# Side-chain swaps in a nanobody directed at a tRNA methyltransferase

The target is a tRNA methyltransferase from Bacillaceae, possibly a single domain of it.

Target sequence: MQPLHQIVNQRVQSITKAELMEQAKKFKVALTEKQADQFIEWLANHKVDLFSEEKRTELFQAAEAILGKREAAALEMMLRPYMHFLKL

Starting nanobody, numbered sequentially rather than by an antibody scheme: EVKLVESGGGLVQPGGSLRLSCAASGFTVSSYIMGWYRQTPGKQRDLVADITTDGATGYGDSVKGRFTISRDNTKNTVYLQMNSLKPEDTAVYYCARIDLPDFKVHEYWGQGTQVTVSS

Predicted complex (target, then binder):
């Protein structure tokens, strides 16, 4: 697809547990190690596409179910610049 | 200091061509994703074209096939070749360095160069 979109999607797709926990600290949301493991496992089994409404919805629904409502909102805020400024 | 200076804008008739240049200093253009955005009054800046570190390119649907982004690493410069220009292409064009650290997008911008497509 779009090379820039592929780079962004791959960056999100390949987030490590350590990176996920670091981002949670930045947004002042609490994650347990079990929640982080579950979300990393979900990411390993589902294709991320921030530039597809369907795939984006699946991602945020999973984040809410696994991590919590506040954590899903924080994820949306973190990813908004990719979706807004990098549309082609 | 990161600095981007756009040039090459001007007044051109529909169907004409222009080549925009973006001279960069303070960093090496081939080490970053570089892009061209455009903005009309009262609207947000739209990403028009981008070039990745390994040279892959992307374009907005409205300019695909008409515009070409390229870079010259010896001159540390990014170009936008604009062909078959339409009045709808009238905008201020900005060169940008696109940084994607820590799940954020950081852009560094030039001052812009005006492109006007009118008879």
């Amino acid at each position: 697809m779009q090379p820039l979109h592929q780079i962004v999607n791959q960056r999100v797709q390949s987030i490590t547990k350590a990176e996920l926990m670091e981002q949670a600290k930045k947004f002042k949301v609490a994650l347990t190690e079990k929640q982080a493991d579950q979300f990393i496992e979900w990411l390993a089994n589902h294709k991320v596409d921030l530039f597809s409404e369907e795939k984006r919805t699946e991602l945020f629904q999973a984040a809410e179910a696994i991590l919590g409502k506040r954590e899903a909102a924080a994820l949306e805020m973190m990813l908004r610049p990719y979706m807004h400024f990098l549309k082609l | 200091e990161v600095k981007l200076v756009e040039s090459g804008g001007g007044l051109v008739q529909p169907g004409g061509s222009l080549r925009l240049s973006c001279a960069a200093s303070g960093f090496t253009v081939s080490s970053y994703i570089m892009g061209w955005y455009r903005q009309t009054p009262g609207k947000q800046r739209d990403l028009v074209a981008d070039i990745t570190t390994d040279g892959a390119t992307g374009y907005g649907d409205s300019v695909k096939g008409r515009f070409t982004i390229s870079r010259d690493n010896t001159k540390n410069t990014v170009y936008l070749q604009m062909n078959s220009l339409k009045p709808e292409d009238t905008a201020v064009y900005y060169c940008a360095r696109i940084d994607l650290p820590d799940f954020k997008v950081h852009e560094y911008w030039g001052q812009g160069t005006q492109v006007t497509v009118s008879s």

All structures and outcomes described here are computed predictions, and none has been measured.

## 1. D50L and F103Y

In the starting binder, D50 of CDR2 rests on target L4. F103 of CDR3 lies against target R11, V12, I15, Q23, M78 and Y82, with a backbone hydrogen bond to Y82. The design ranks far worse than the start, which remains the parent sequence. No reliable binding pose emerges. The added hydroxyl may suit the largely nonpolar pocket around 103 poorly, but its effect cannot be separated from that of D50L.

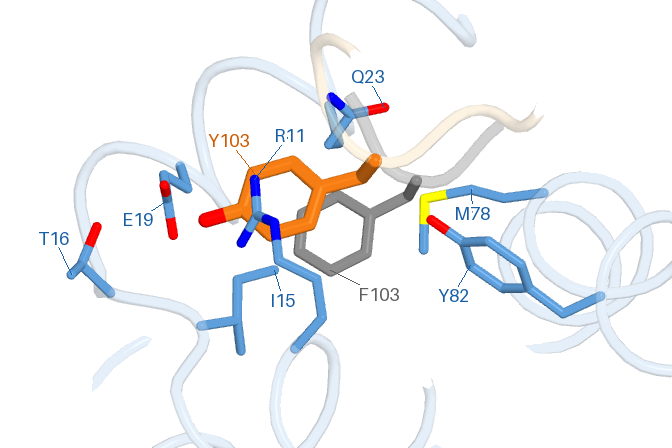
F103Y is overlaid on the parent's pose near target R11, I15, M78 and Y82, with the old side chain gray, the new one orange and target residues blue. Each close-up shows one of several predicted models, with close polar atoms joined by dashes; the description keeps to bonds found in a majority of the models.

## 2. I33K, D50M, D102Y and F103Q

Binder I33 and D50 both contact target L4, D102 grazes target R11, and F103 occupies the pocket. Predicted affinity is much lower, and the binder cannot be placed with confidence. Two hydrophobic contact residues become charged or polar, which plausibly makes them more costly to bury.

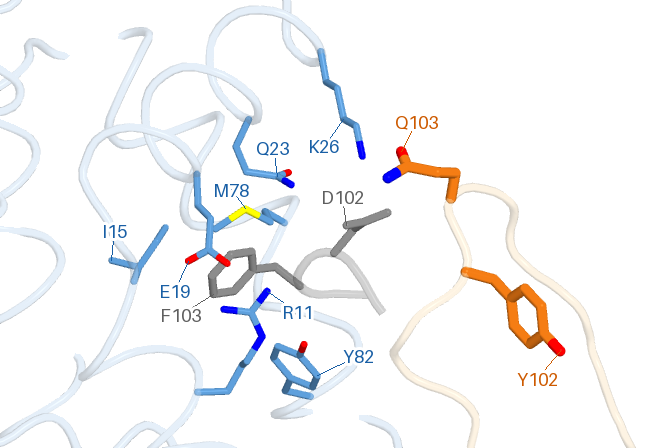
F103Q and D102Y are overlaid on the parent's pose beside target R11, Q23, K26 and Y82.

## 3. A56L, G58H, D102Y and F103W

Binder A56 sits on target P3, and G58 lightly touches target Q2 and P3. In CDR3, D102 skims target R11 next to the pocket residue F103. These swaps are predicted to destabilize the complex severely, leaving no dependable pose. All four add bulk, so crowding is possible, though its source is unresolved.

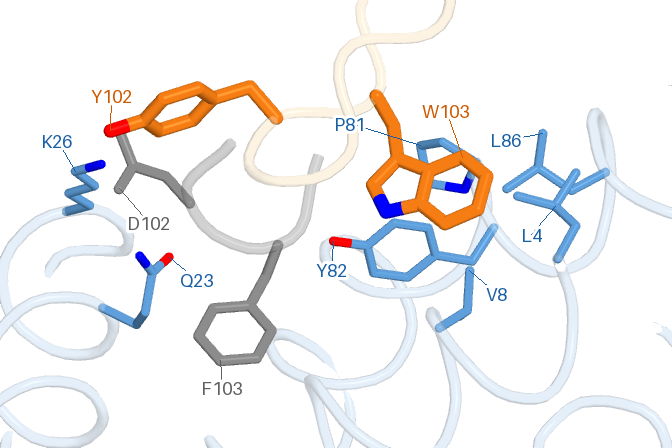
F103W and D102Y are superimposed on the parent's pose with target Q23, K26, P81 and Y82.

## 4. D50Y and D102Q

Two binder aspartates are replaced: D50, against target L4, and D102, at the edge of target R11. The design ranks about level with the parent sequence and is not carried forward.

Y50 contacts target P3 and L4 and hydrogen-bonds to the L4 backbone, while Q102 meets target E19. Binder L100 reaches target F85, and the P101 backbone bonds to target Y82, but F103 loses its packing with target R11, V12 and Y82. Gains around the pocket may be offset by losses within it.

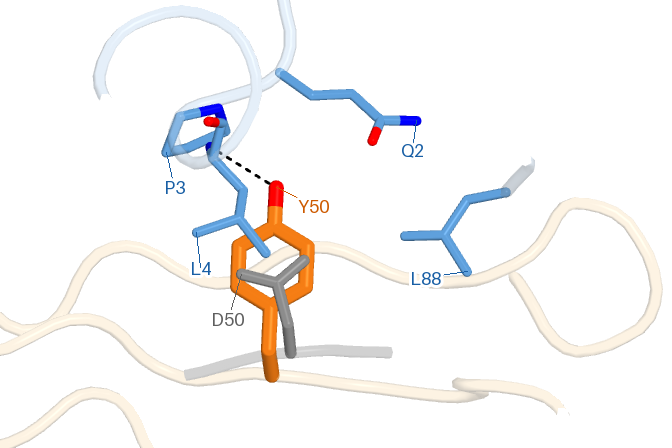
D50Y is shown with target Q2, P3, L4 and L88.

## 5. D50M, A56V, F103M and V105Y

Binder D50 and A56 touch target L4 and P3, respectively, while F103 sits in the pocket and V105 lies on target P81 and Y82. The design ranks far worse, with no trustworthy pose. Methionine is hydrophobic but lacks a rigid, flat ring, and tyrosine needs more room than valine. Either difference could contribute, as could the CDR2 swaps.

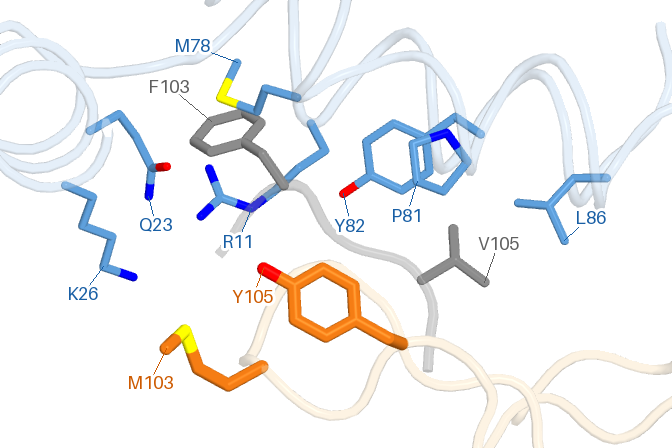
F103M and V105Y are overlaid on the parent's pose near target M78, P81, Y82 and L86.

## 6. S31I, G58N, K104R and V105I

Binder S31 has no steady target contact, and G58 only brushes target Q2 and P3. The K104 backbone bonds to target Y82, and V105 contacts target P81 and Y82. Predicted affinity is far lower. Both CDR3 swaps are chemically conservative, and without a confident structure the size of the loss is unexplained.

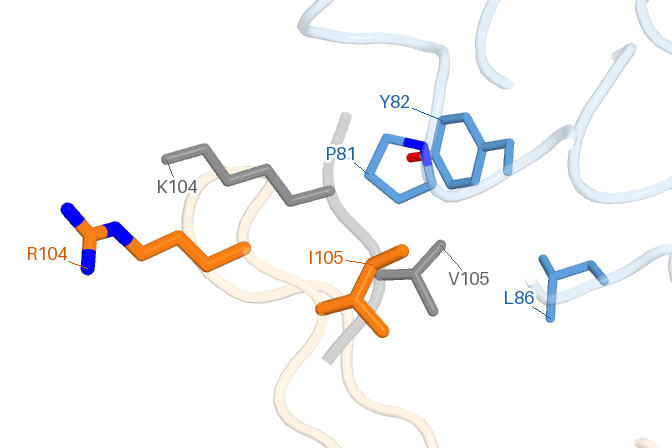
V105I and K104R are superimposed on the parent's pose beside target P81, Y82 and L86.

## 7. D50T, A56K, Y59F and D102S

Binder D50 and A56 rest on target L4 and P3. Y59 has marginal contact with target Q2 and L88, as D102 does with target R11. Predicted affinity is essentially unchanged, and the parent sequence stays.

T50 keeps the L4 contact, K56 has no steady partner, and F59 and S102 graze target M1 and Y82, respectively. Binder L47 trades target L88 for M1, L100 gains target F85, and F103 loses target R11 and V12. Together with design 4, this suggests that neither aspartate's charge is essential.

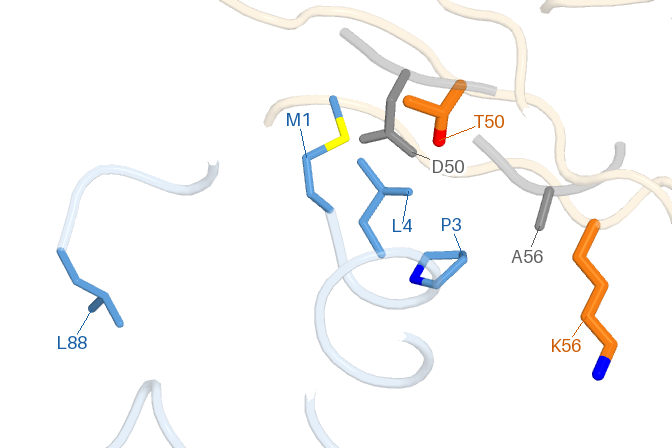
D50T and A56K are shown with target M1, P3, L4 and L88.

## 8. T57M, I98M, K104D and V105Y

Binder T57 skims target P3, and I98 lies against target L86. K104 bonds through its backbone to target Y82, while V105 covers target P81 and Y82. The swaps are predicted to destabilize the complex greatly, and no pose is well defined. Reversing the charge at 104 or reshaping the hydrophobic side chains at 98 and 105 may disturb how CDR3 meets the target's C-terminal region.

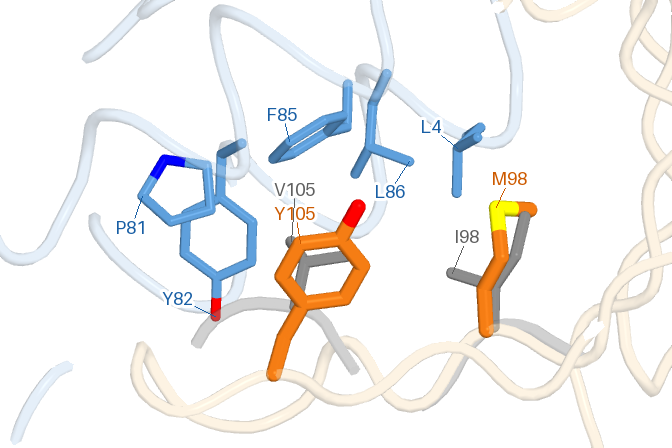
V105Y and I98M are overlaid on the parent's pose near target P81, Y82, F85 and L86.

## 9. F103W and E107Y

Binder F103 contacts target R11, V12, I15, Q23, M78 and Y82, and E107 lies against target F85. The design ranks better and becomes the parent sequence.

W103 keeps those packing partners and adds target L79, although its backbone bond to Y82 is absent. Y107 still contacts F85. The larger indole probably fills the pocket more fully, and an aromatic ring may suit F85 better than a carboxylate does, so either swap could supply the gain. The loss in design 3 thus seems to depend on the swaps that accompany W103 there.

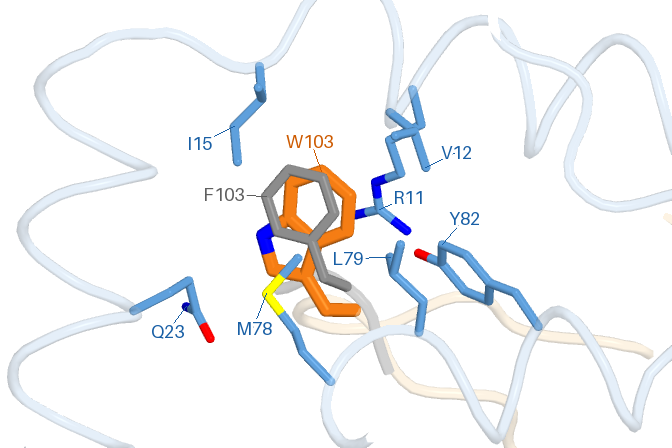
F103W is shown among target R11, V12, I15, Q23, M78, L79 and Y82.

## 10. A56L and D102H

In the new parent sequence, binder A56 rests on target P3 and D102 forms a salt bridge with target K26. Predicted affinity is much lower, and the binder has no reliable placement. Histidine removes the negative charge that pairs with K26. Leucine may also fit poorly against P3, a possibility consistent with design 3.

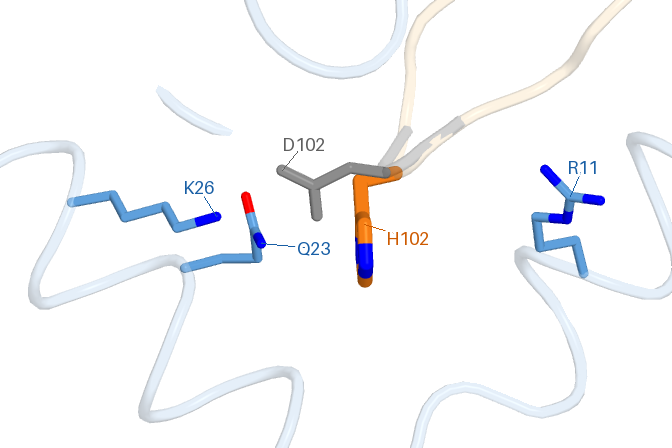
D102H is shown with target R11, Q23 and K26.

## 11. W103F and H106Y

Binder W103, whose pocket contacts include target L79, reverts to phenylalanine, and H106, with no steady target contact, becomes tyrosine. The design ranks worse than the parent sequence.

F103 lacks the contacts with target V12 and L79, and Y106 finds no partner. Binder L100 also loses a backbone bond to target R11, and V105 leaves target P81. This supports a preference for the larger ring at 103, although an indirect effect of H106Y is not excluded.

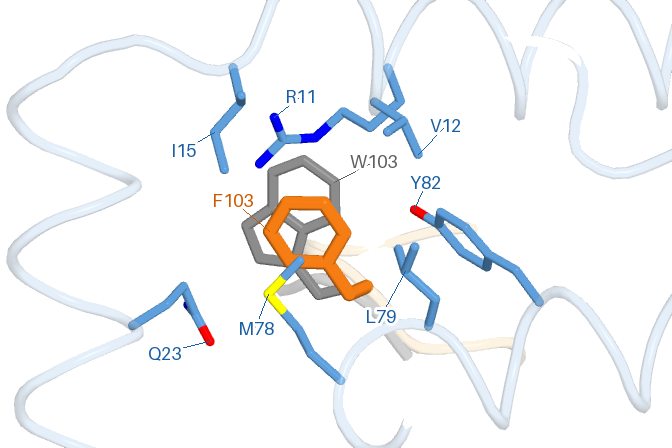
W103F is shown with target V12, I15, M78, L79 and Y82.

## 12. Y32N, P101G, D102T and Y107F

Binder Y32 makes no steady target contact, P101 grazes target R11, D102 pairs with target K26, and Y107 lies on target F85. The swaps are predicted to stabilize the complex substantially, and all four enter the parent sequence.

G101 forms backbone hydrogen bonds with target R11 and Y82. T102 gives up the salt bridge and only brushes target E19 and Y82, F107 stays on F85, and N32 has no steady contact. Binder L100 gains target V8, and the W103 backbone bonds to Y82. Glycine has an amide hydrogen and a flexibility that proline lacks, which may let CDR3 settle closer to the target. No design tests that swap alone, however.

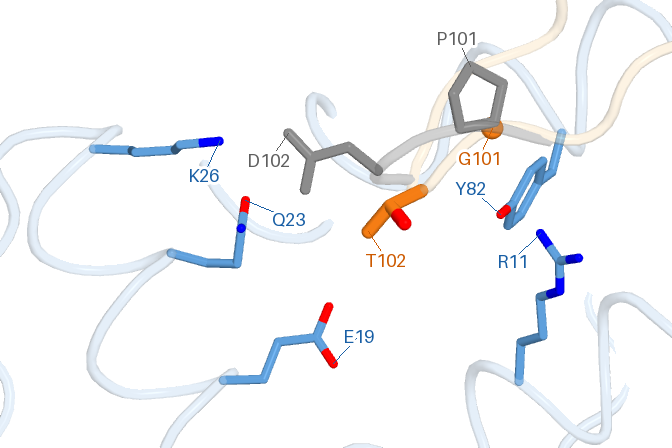
D102T and P101G are shown with target R11, E19, K26 and Y82.

## 13. T102V and W103S

Binder T102 lightly touches target E19 and Y82. W103 now contacts target R11, V12, I15, E19, Q23, M78, L79 and Y82, with a hydrogen bond to E19 and a backbone bond to Y82. The design ranks far worse.

S103 retains only the M78 contact and the backbone bond, while V102 grazes target Q23 and Y82. Binder L100 loses target V8, and G101 loses its bond to target R11. Serine likely leaves most of the pocket empty and loosens the adjoining loop.

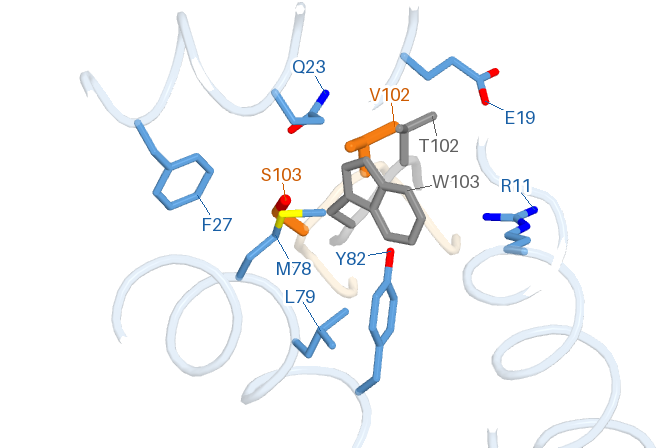
W103S and T102V are shown with target R11, E19, Q23, M78, L79 and Y82.

## 14. T57W, Y59K, W103T and V105F

Binder T57 skims target Q2 and P3, and the Y59 backbone bonds to Q2. W103 fills the pocket, and V105 contacts target P81, Y82 and L86. Predicted affinity is far lower, with no credible pose. Threonine is probably too small to replace the indole, and the new rings at 57 and 105 may add strain.

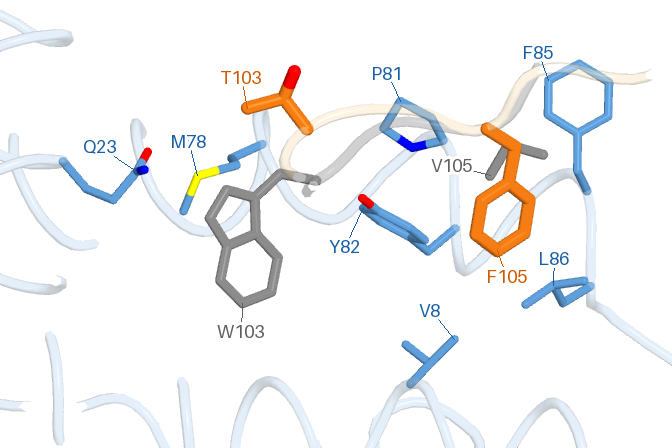
W103T and V105F are shown with target M78, P81, Y82, F85 and L86.

## 15. W103Y and V105Y

Tyrosines replace binder W103, in the pocket, and V105, on target P81, Y82 and L86. The pair is predicted to destabilize the complex strongly.

Y103 hydrogen-bonds to the target R11 backbone and keeps its own backbone bond to Y82, but it packs only against target V12, I15, Q23 and M78, and the E19 bond disappears. Y105 exchanges target L86 for F85, and binder T52 loses target P3. New contacts from binder Q44 to target H84, and from L100 and K104 to target Y82, do not compensate. An aromatic ring alone may be insufficient at 103, although V105Y could share the blame.

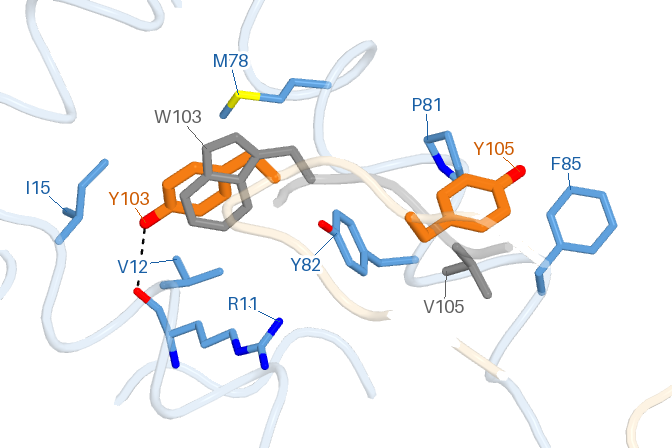
W103Y and V105Y are shown with target R11, I15, M78, P81, Y82 and F85.

## 16. D54S, G58N, T102D and F107K

Binder D54 has no steady target contact, and G58 grazes target Q2, P3 and L88. T102 brushes target E19 and Y82, and F107 rests on target F85. The design ranks far worse than the parent sequence.

N58 contacts Q2 and K107 still touches F85, while S54 and D102 have no steady partners. Binder I98 gains target F85, and L100 packs and bonds with target Y82. The framework, however, loses the Y37 bond to the target F85 backbone, the Q44 bond to target H84 and the L47 contact with target L86. Lysine at 107 or a side chain at 58 may shift the target's C-terminal end away from the framework.

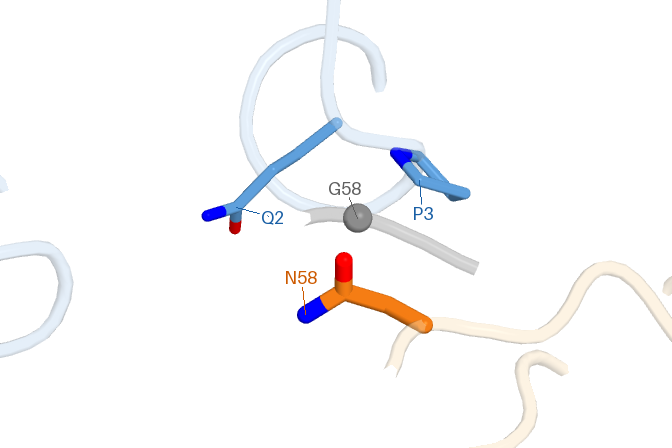
G58N is shown beside target Q2 and P3.

## 17. T57M and T102L

Both binder threonines make only glancing contacts, T57 with target Q2 and P3, and T102 with target E19 and Y82. Predicted affinity is lower.

M57 remains marginal, and L102 just reaches target Q23 and Y82. Binder W103 gains target L75 but loses its packing with target R11, V12 and Y82. A hydrophobic neighbor at 102 may therefore alter how the indole sits while adding little contact of its own.

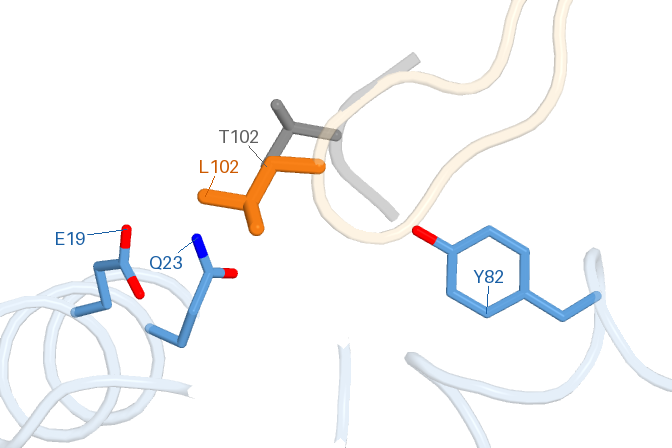
T102L is shown with target E19, Q23 and Y82.

## 18. A56F and T57H

Binder A56 lies on target P3, and T57 grazes target Q2 and P3. The design ranks far worse. F56 and H57 make the same contacts as the residues they replace, so the contacts do not explain the loss. Two adjacent rings might strain CDR2.

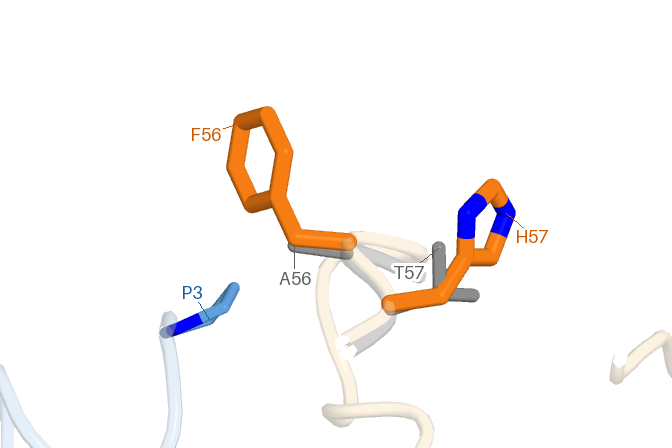
A56F and T57H are shown beside target P3.

## 19. Y59Q, I98Y, L100Y and K104M

The binder Y59 backbone bonds to target Q2, and I98 lightly touches target L4 and L86. L100 contacts target V8 and R11, with a backbone bond to R11, and K104 skims target P81 and Y82. Predicted affinity is much lower, and the binding pose is unresolved. Tyrosines at 98 and 100 may be too bulky for the space between CDR3 and the target, though no single swap is isolated.

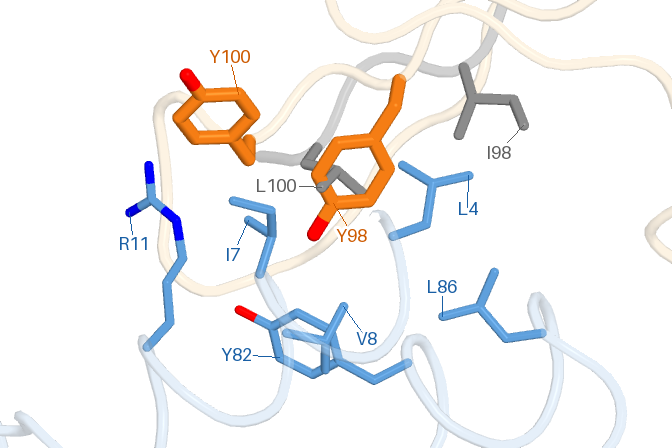
L100Y and I98Y are shown with target L4, V8, R11, Y82 and L86.

## The best design and what the target favors

Design 12 is the best overall. It ranks far better than the start and has a confidently predicted interface. Its net swaps are Y32N, P101G, D102T, F103W and E107F.

Final sequence: EVKLVESGGGLVQPGGSLRLSCAASGFTVSSNIMGWYRQTPGKQRDLVADITTDGATGYGDSVKGRFTISRDNTKNTVYLQMNSLKPEDTAVYYCARIDLGTWKVHFYWGQGTQVTVSS

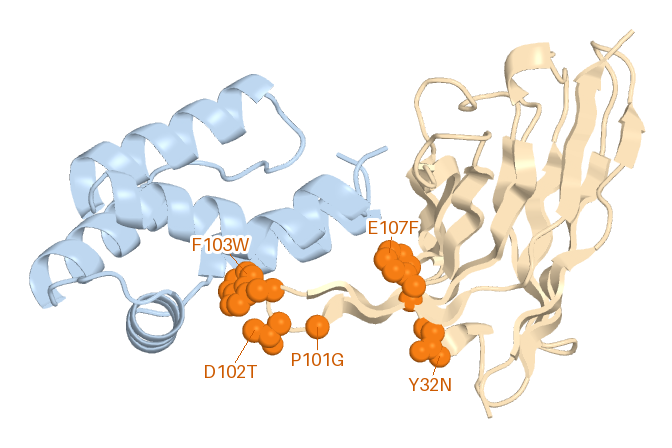
The whole final complex shows the target in pale blue and the binder in pale orange, with side chains that differ from the start as orange spheres.

The predictions favor a large aromatic anchor at binder position 103. Tryptophan spans the pocket lined by target V12, I15, M78, L79 and Y82 and can hydrogen-bond to target E19. Phenylalanine appears serviceable, whereas every design with serine, threonine, glutamine, methionine or tyrosine there ranks far worse, always alongside other swaps.

Around this anchor, the favored CDR3 has leucine at 100 against target V8 and R11, glycine at 101 for backbone bonds to target R11 and Y82, and a small polar threonine at 102. The salt bridge to target K26 appears dispensable. Valine at 105 and phenylalanine at 107 give nonpolar cover to target P81, Y82, F85 and L86. Binder framework residues Y37 and Q44 supply hydrogen bonds to the same end of the target, and L47 adds hydrophobic packing. At the target's N-terminal end, binder I33, D50, T52 and A56 cover P3, L4 and I7, and position 50 also tolerates tyrosine or threonine.

Because the swaps come in groups, the warnings are inferences. The predictions argue against shrinking the anchor, enlarging binder V105, placing larger hydrophobic residues at 56 or 102, and adding bulk at 57, 58, 98 or 100. They favor a filled pocket, compact side chains around it and intact framework contacts.